The target is histone deacetylase complex subunit SAP18 from Drosophila melanogaster.

Target sequence: MANVESMIVEEKTQVKQIDREKTCPMLLRVFCSTGRHHSVSEYMFGNVPTNELQIYTWQDATLHELTSLVRDVNPDTRKKGTYFDFAVVYPNFRSNHFQMREIGVTCTGQKGIDDNKTLAQAKFSIGDFLDISITPPNRLPPTARRQRPY

Starting minibinder: NKEEIIKKIREVKKEYREEWQKVVREEKANGNINMAEPAASELIAKSEKLKEFHRQLRDLYLALAQQ

The predicted pose of the binder on its target:
């Protein structure tokens, strides 16, 4: 399904290599929640969830970079073992509603397969929202909690 | 209509790109910026024009999504 951004051809041709000095950053409207994503109903009718975080970045930003930006402005998320589940909230022109698409997961203090995934690779478009489900580490020390074998 | 909103988005993006390059150029001339990536937020916070362009683009994209 084509989104709003697909009607503006220039954005797709600019994703390969970005000169950040010559390219204006785009506004990411980011909404964080503990342990779950917001309901898509919170995005309907021109509404958004509370506590909007505004991040200015580029289409070549990775999920690792975005995680760092969220931690800079939200110190409660700086603990090792904190998981960030990234989802894009985008319009569905058929149903006149927004929909949500998970695009990857990062974890503070661990390398992950999605760390280098860019917003361009996740097909994020200007006008979309970023919804992040943040899961803090368990409250017990790791030795008190049974860890998965390899 | 969609066509008019898309045309306006293109106009605002062009003005935004020009203003961004101007702001970056001025900060480099003042020795205030190592372009190994200061936070874009700091540059935008210094410019009412950039903040206004962001608001305009946000509103235009939301309007286009409702078409």
């Amino acid at each position: 399904m084509a989104n709003v951004e697909s009607m503006i051809v220039e954005e797709k041709t600019q994703v390969k290599q970005i000169d950040r000095e010559k390219t204006c950053p785009m506004l990411l409207r980011v909404f964080c929640s503990t342990g779950r994503h917001h309901s898509v109903s919170e995005y309907m009718f021109g509404n958004v969830p509370t506590n909007e975080l505004q991040i200015y970045t580029w289409q070549d930003a990775t999920l690792h970079e975005l995680t760092s930006l969220v931690r800079d402005v939200n110190p409660d998320t700086r603990k090792k073992g904190t998981y960030f589940d990234f989802a894009v909230v985008y319009p569905n022109f058929r149903s006149n509603h927004f929909q949500m698409r998970e695009i990857g997961v990062t974890c503070t203090g661990q390398k992950g397969i999605d760390d280098n995934k860019t917003l361009a690779q996740a097909k994020f478009s200007i006008g979309d929202f970023l919804d992040i489900s943040i899961t803090p580490p368990n409250r017990l020390p790791p030795t008190a909690r049974r860890q998965r074998p390899y | 209509n969609k066509e008019e909103i898309i045309k306006k988005i293109r106009e605002v993006k062009k003005e935004y790109r020009e203003e961004w390059q101007k702001v970056v150029r001025e900060e480099k001339a003042n020795g205030n910026i190592n372009m190994a990536e200061p936070a874009a937020s700091e540059l935008i916070a210094k410019s009412e024009k950039l903040k206004e362009f962001h608001r305009q683009l946000r509103d235009l994209y939301l309007a286009l999504a409702q078409q």

All structures and binding effects described here are predicted by computer, not measured at the bench.

Problem: What happens when the binder changes Ile33 to Leu, Ser41 to Ile and Phe53 to Leu?

Solution: The ranking hardly moves. Neither design docks convincingly, leaving no contacts to interpret. The start remains the incumbent, our best design so far.

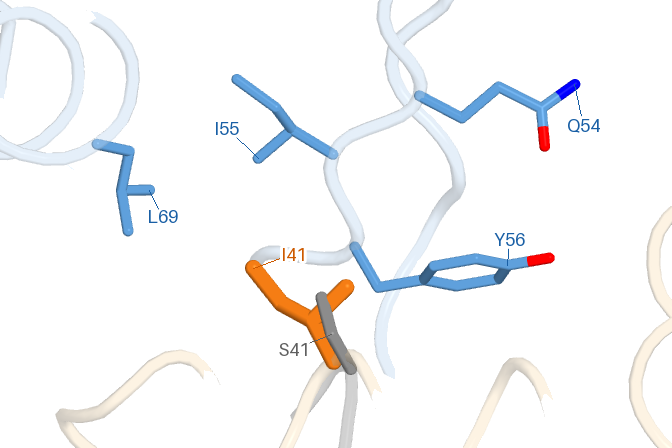
Binder Ser41 to Ile near target Tyr56, with the old side chain gray, the new orange and target residues blue. In every panel, a dashed line is a polar contact in that particular model; only those that persist from model to model count as bonds in the text.

Problem: What about His54 to Tyr and Ala65 to Arg, in binder helix 3?

Solution: This mutant ranks better and becomes the incumbent. A credible pose emerges, with Tyr54 against target Met26 and Leu27, hydrogen-bonding to the latter's backbone. Arg65 lies along target Pro91 and Phe93, bonds to the Ile126 backbone and forms a salt bridge with Asp128. Alanine lacks that reach and charge, though either change could explain the gain.

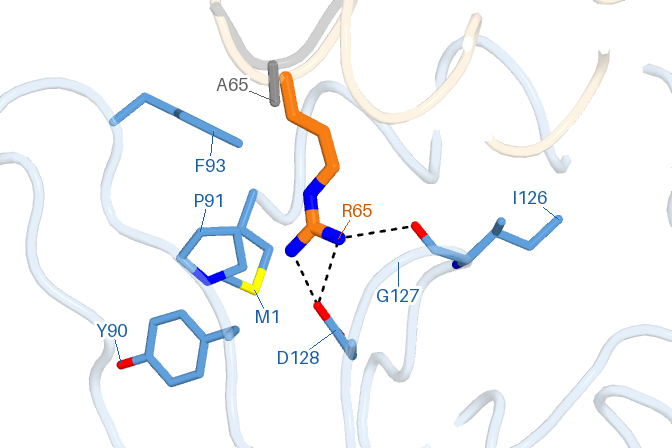
Binder Ala65 to Arg among target Pro91, Phe93, Ile126 and Asp128.

Problem: How does helix 2 take Pro38 to Lys, Ala40 to Gly and Glu42 to Leu?

Solution: The combination is predicted to be damaging. Lys38 gains a salt bridge to target Asp72, while position 42 stays off the interface. Glycine gives up most of Ala40's packing against target Pro25, Tyr56 and Trp58, which may matter in this particular design.

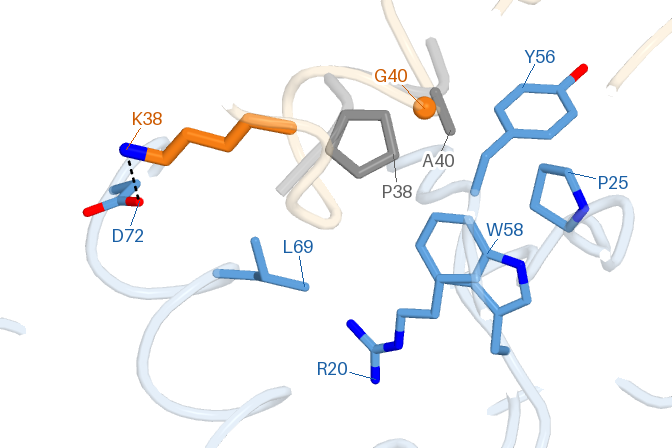
Binder Ala40 to Gly and Pro38 to Lys, with target Tyr56, Trp58 and Asp72.

Problem: Does Ser41 to Ile with Leu50 to Ile help?

Solution: No, it ranks worse. Ile41 rests on target Tyr56, which serine only grazes, and position 50 makes no lasting contact either way. The cost may lie in helix 1, where binder Tyr16 leaves target Pro25 and binder Trp20 leaves target Trp58.

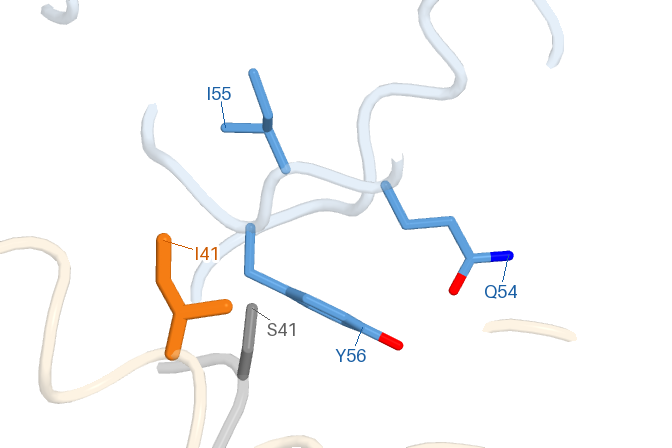
Binder Ser41 to Ile beside target Gln54, Ile55 and Tyr56.

Problem: What follows from Asn1 to Gly at the binder's tip and Leu62 to Tyr in helix 3?

Solution: The mutant ranks worse. Position 1 stays clear of the target. Tyr62 turns a glancing contact with target Gly127 into a hydrogen bond to its backbone, but binder Ala40 and Arg58 lose packing, perhaps outweighing that gain.

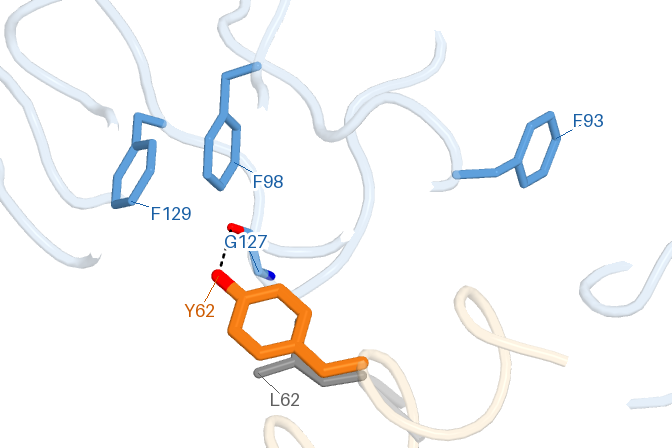
Binder Leu62 to Tyr near target Phe93 and Gly127.

Problem: How do Gln21 to Arg and Tyr54 to His fare?

Solution: They are predicted to be tolerated, without displacing the incumbent. Arg21 keeps glutamine's contacts with target Lys22. His54 hydrogen-bonds to the target backbone at Pro25 instead of Leu27, suggesting that tyrosine is not essential here.

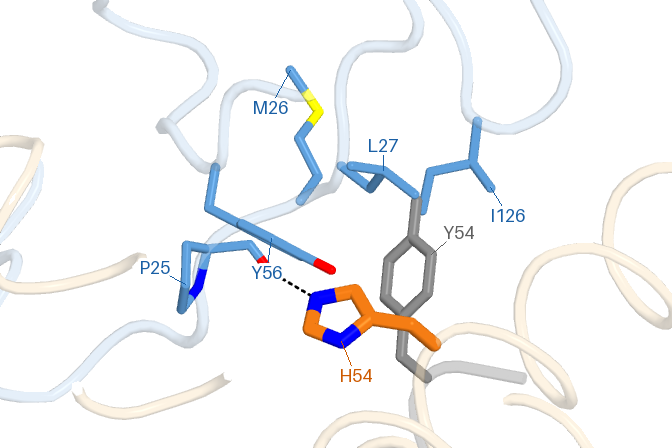
Binder Tyr54 to His beside target Pro25, Met26 and Leu27.

Problem: What if Ser41 to Ile accompanies Glu42 to Leu?

Solution: The result is roughly a tie, so the incumbent stays. Position 41 still only brushes target Gln54 and Tyr56, and position 42 remains unengaged, so the added hydrophobic surface apparently finds little to cover.

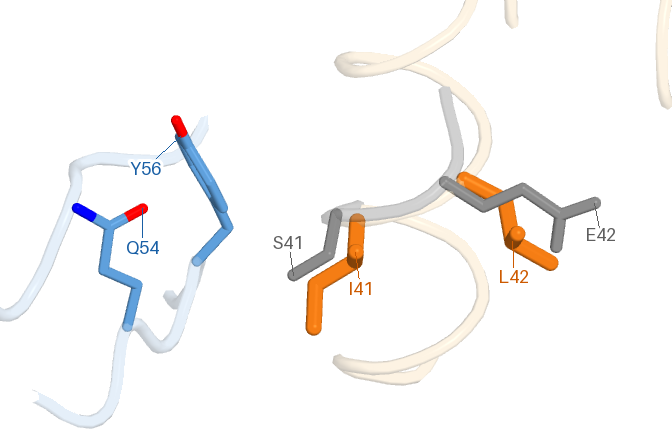
Binder Ser41 to Ile and Glu42 to Leu, with target Gln54 and Tyr56.

Problem: Where do Lys7 to Ala, Ser41 to Ile and Leu62 to Tyr leave the binder?

Solution: It ranks worse. Position 7 has no stable partner before or after, while Ile41 meets target Tyr56 and Tyr62 reaches target Phe98. Binder Tyr16, Trp20 and Lys28 each shed packing, again suggesting a poor trade for helix 1.

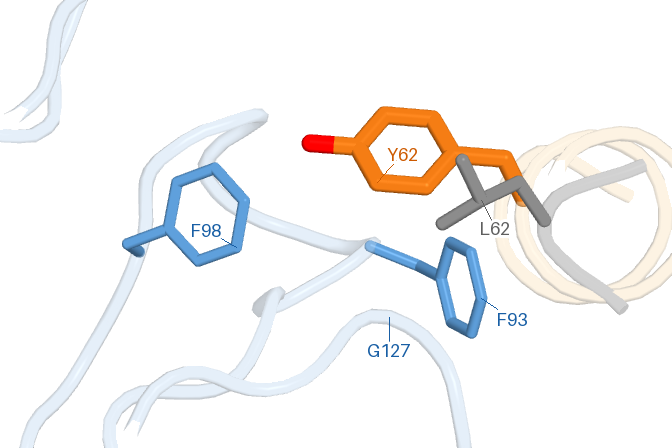
Binder Leu62 to Tyr near target Phe93, Phe98 and Gly127.

Problem: What is the effect of Ile6 to Leu, Tyr61 to Trp and Arg65 to Tyr?

Solution: The set is predicted to be severely damaging, and no reliable pose remains. In the incumbent, Ile6 touches target Met7, and Tyr61 touches target Ile8 and Ile126. Neutral tyrosine cannot replace Arg65's salt bridge to target Asp128, a plausible cause that this mutant does not isolate.

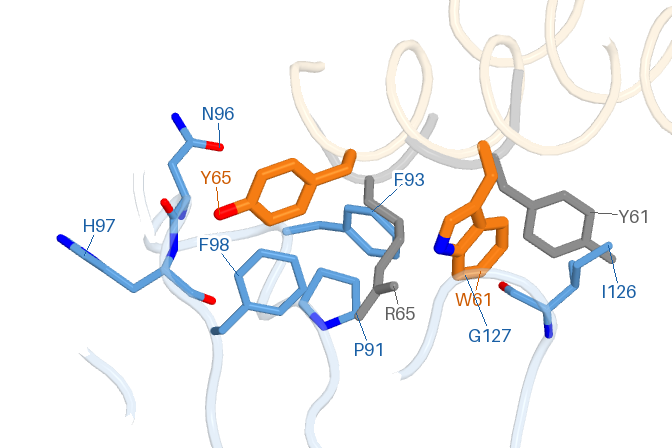
Binder Arg65 to Tyr and Tyr61 to Trp, with target Pro91, Phe93 and Ile126.

Problem: How about Arg17 to Asp, Tyr61 to Phe and Gln66 to Val?

Solution: This mutant ranks far worse, and its placement becomes uncertain. It reverses a charge near target Lys22, removes the hydroxyl from a ring resting on target Ile126, and replaces a glutamine touching target Phe93 with a poor helix former. Any of these could contribute.

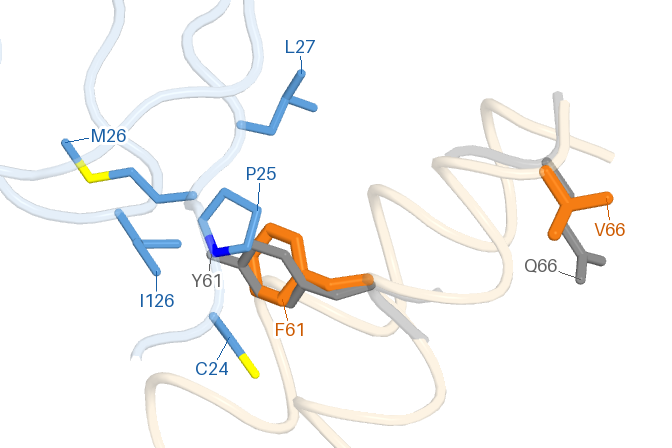
Binder Tyr61 to Phe and Gln66 to Val, with target Pro25, Leu27 and Ile126.

Problem: What do Trp20 to Asp and Gln66 to Lys do?

Solution: They rank far worse, leaving no dependable pose. Binder Trp20 normally covers target Cys24, Pro25 and Trp58 and hydrogen-bonds to the target backbone at Arg20 and Thr23. Small, charged aspartate probably cannot fill that role, although disturbing Gln66's contact with target Phe93 may also count.

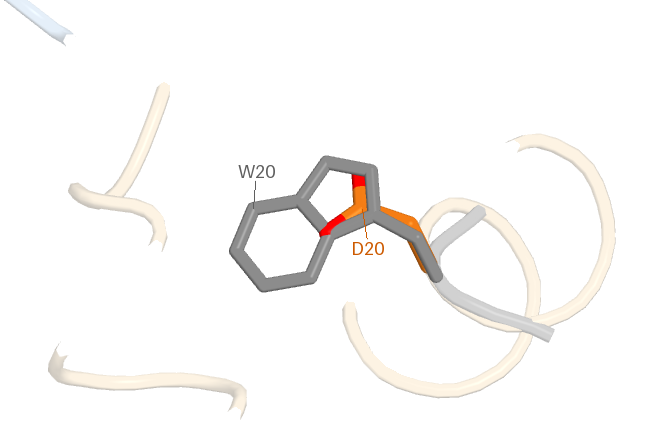
Close-up of binder Trp20 to Asp.

Problem: How does the binder respond to Tyr16 to Trp, Trp20 to Ser and Leu62 to Ile?

Solution: The changes are predicted to be highly damaging, with docking again unresolved. Leu62 is peripheral, but Tyr16 shares target Cys24 and Pro25 with Trp20. Enlarging one ring while deleting the other likely spoils that fit.

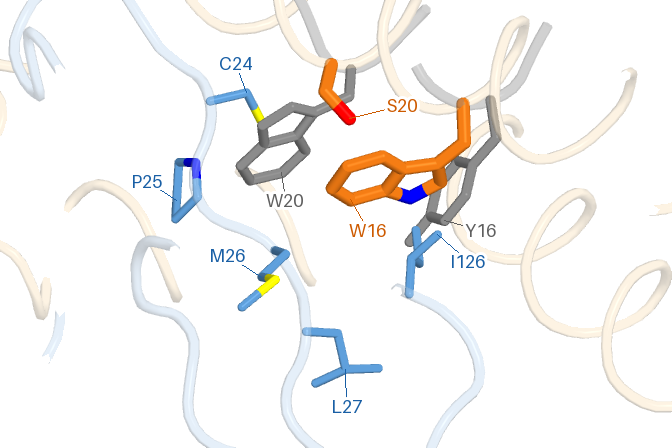
Binder Trp20 to Ser and Tyr16 to Trp, with target Cys24 and Pro25.

Problem: What comes of Tyr54 to Asn and Arg58 to Trp in helix 3?

Solution: The mutant ranks far better and takes over as incumbent. Where Arg58 leans on target Ile126, the new tryptophan spreads across target Arg29, Gly127 and Phe129. Its broad ring may suit this surface better than a positive charge near Arg29. The smaller Asn54 sits against target Leu27 and Tyr56 and may share the credit.

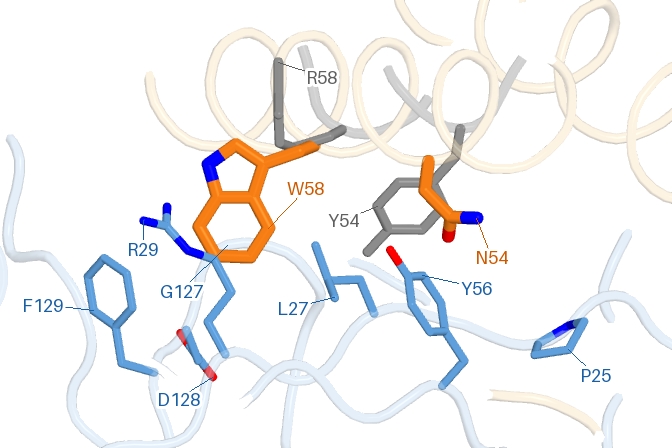
Binder Tyr54 to Asn and Arg58 to Trp among target Leu27, Arg29, Tyr56 and Phe129.

Problem: How do Pro38 to Lys, Ala40 to Gly and Leu43 to Ser play out in helix 2?

Solution: They are predicted to be slightly advantageous and are kept. Position 38 loses target Leu69, position 40 loosens against target Trp58, and position 43 stays unengaged, so local contacts do not explain the gain. New packing by binder Arg17 on target Cys24 and binder Ser41 on target Tyr56 may compensate. Lys38 and Gly40 also appear in a losing mutant, so context seems to matter.

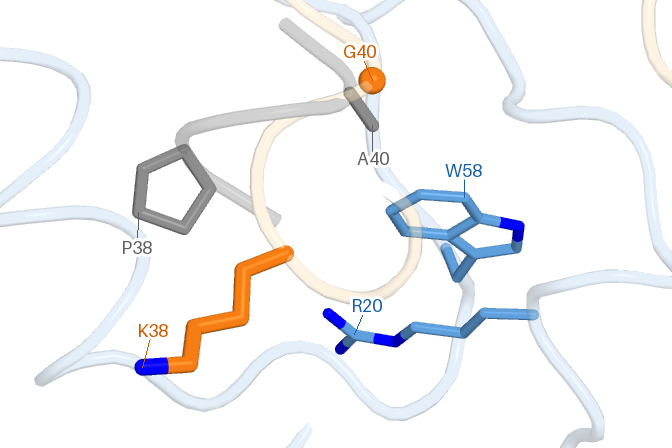
Binder Pro38 to Lys and Ala40 to Gly, with target Arg20 and Trp58.

The overall best design carries Lys38, Gly40, Ser43, Asn54, Trp58 and Arg65. It ranks far better than the start and has a confidently modelled interface.

Final sequence: NKEEIIKKIREVKKEYREEWQKVVREEKANGNINMAEKAGSESIAKSEKLKEFNRQLWDLYLALRQQ

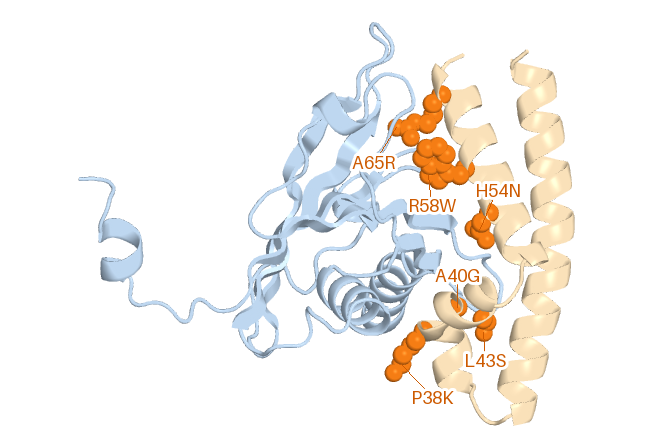
The final complex, with the target pale blue, the binder pale orange and side chains that differ from the start as orange spheres.

For SAP18, the predictions favor aromatic anchors supported by hydrogen bonds to the target backbone. On binder helix 1, that means Tyr16 and Trp20 over target Cys24 and Pro25, with positive Lys28 pairing with target Glu21. On helix 2, small Ser41 and hydrophobic Ile44 meet target Tyr56. Helix 3 does best with a hydrogen-bonding residue at 54 beside target Leu27, a large aromatic at 58 against target Phe129, Tyr61 on target Ile126, and Arg65 reaching target Asp128.

Since the changes come in groups, the warnings are tentative. The predictions discourage small polar residues at binder position 20 and replacements for Tyr61 or Arg65, and they show no benefit from extra bulk at 41 or 62, where new contacts come with losses elsewhere.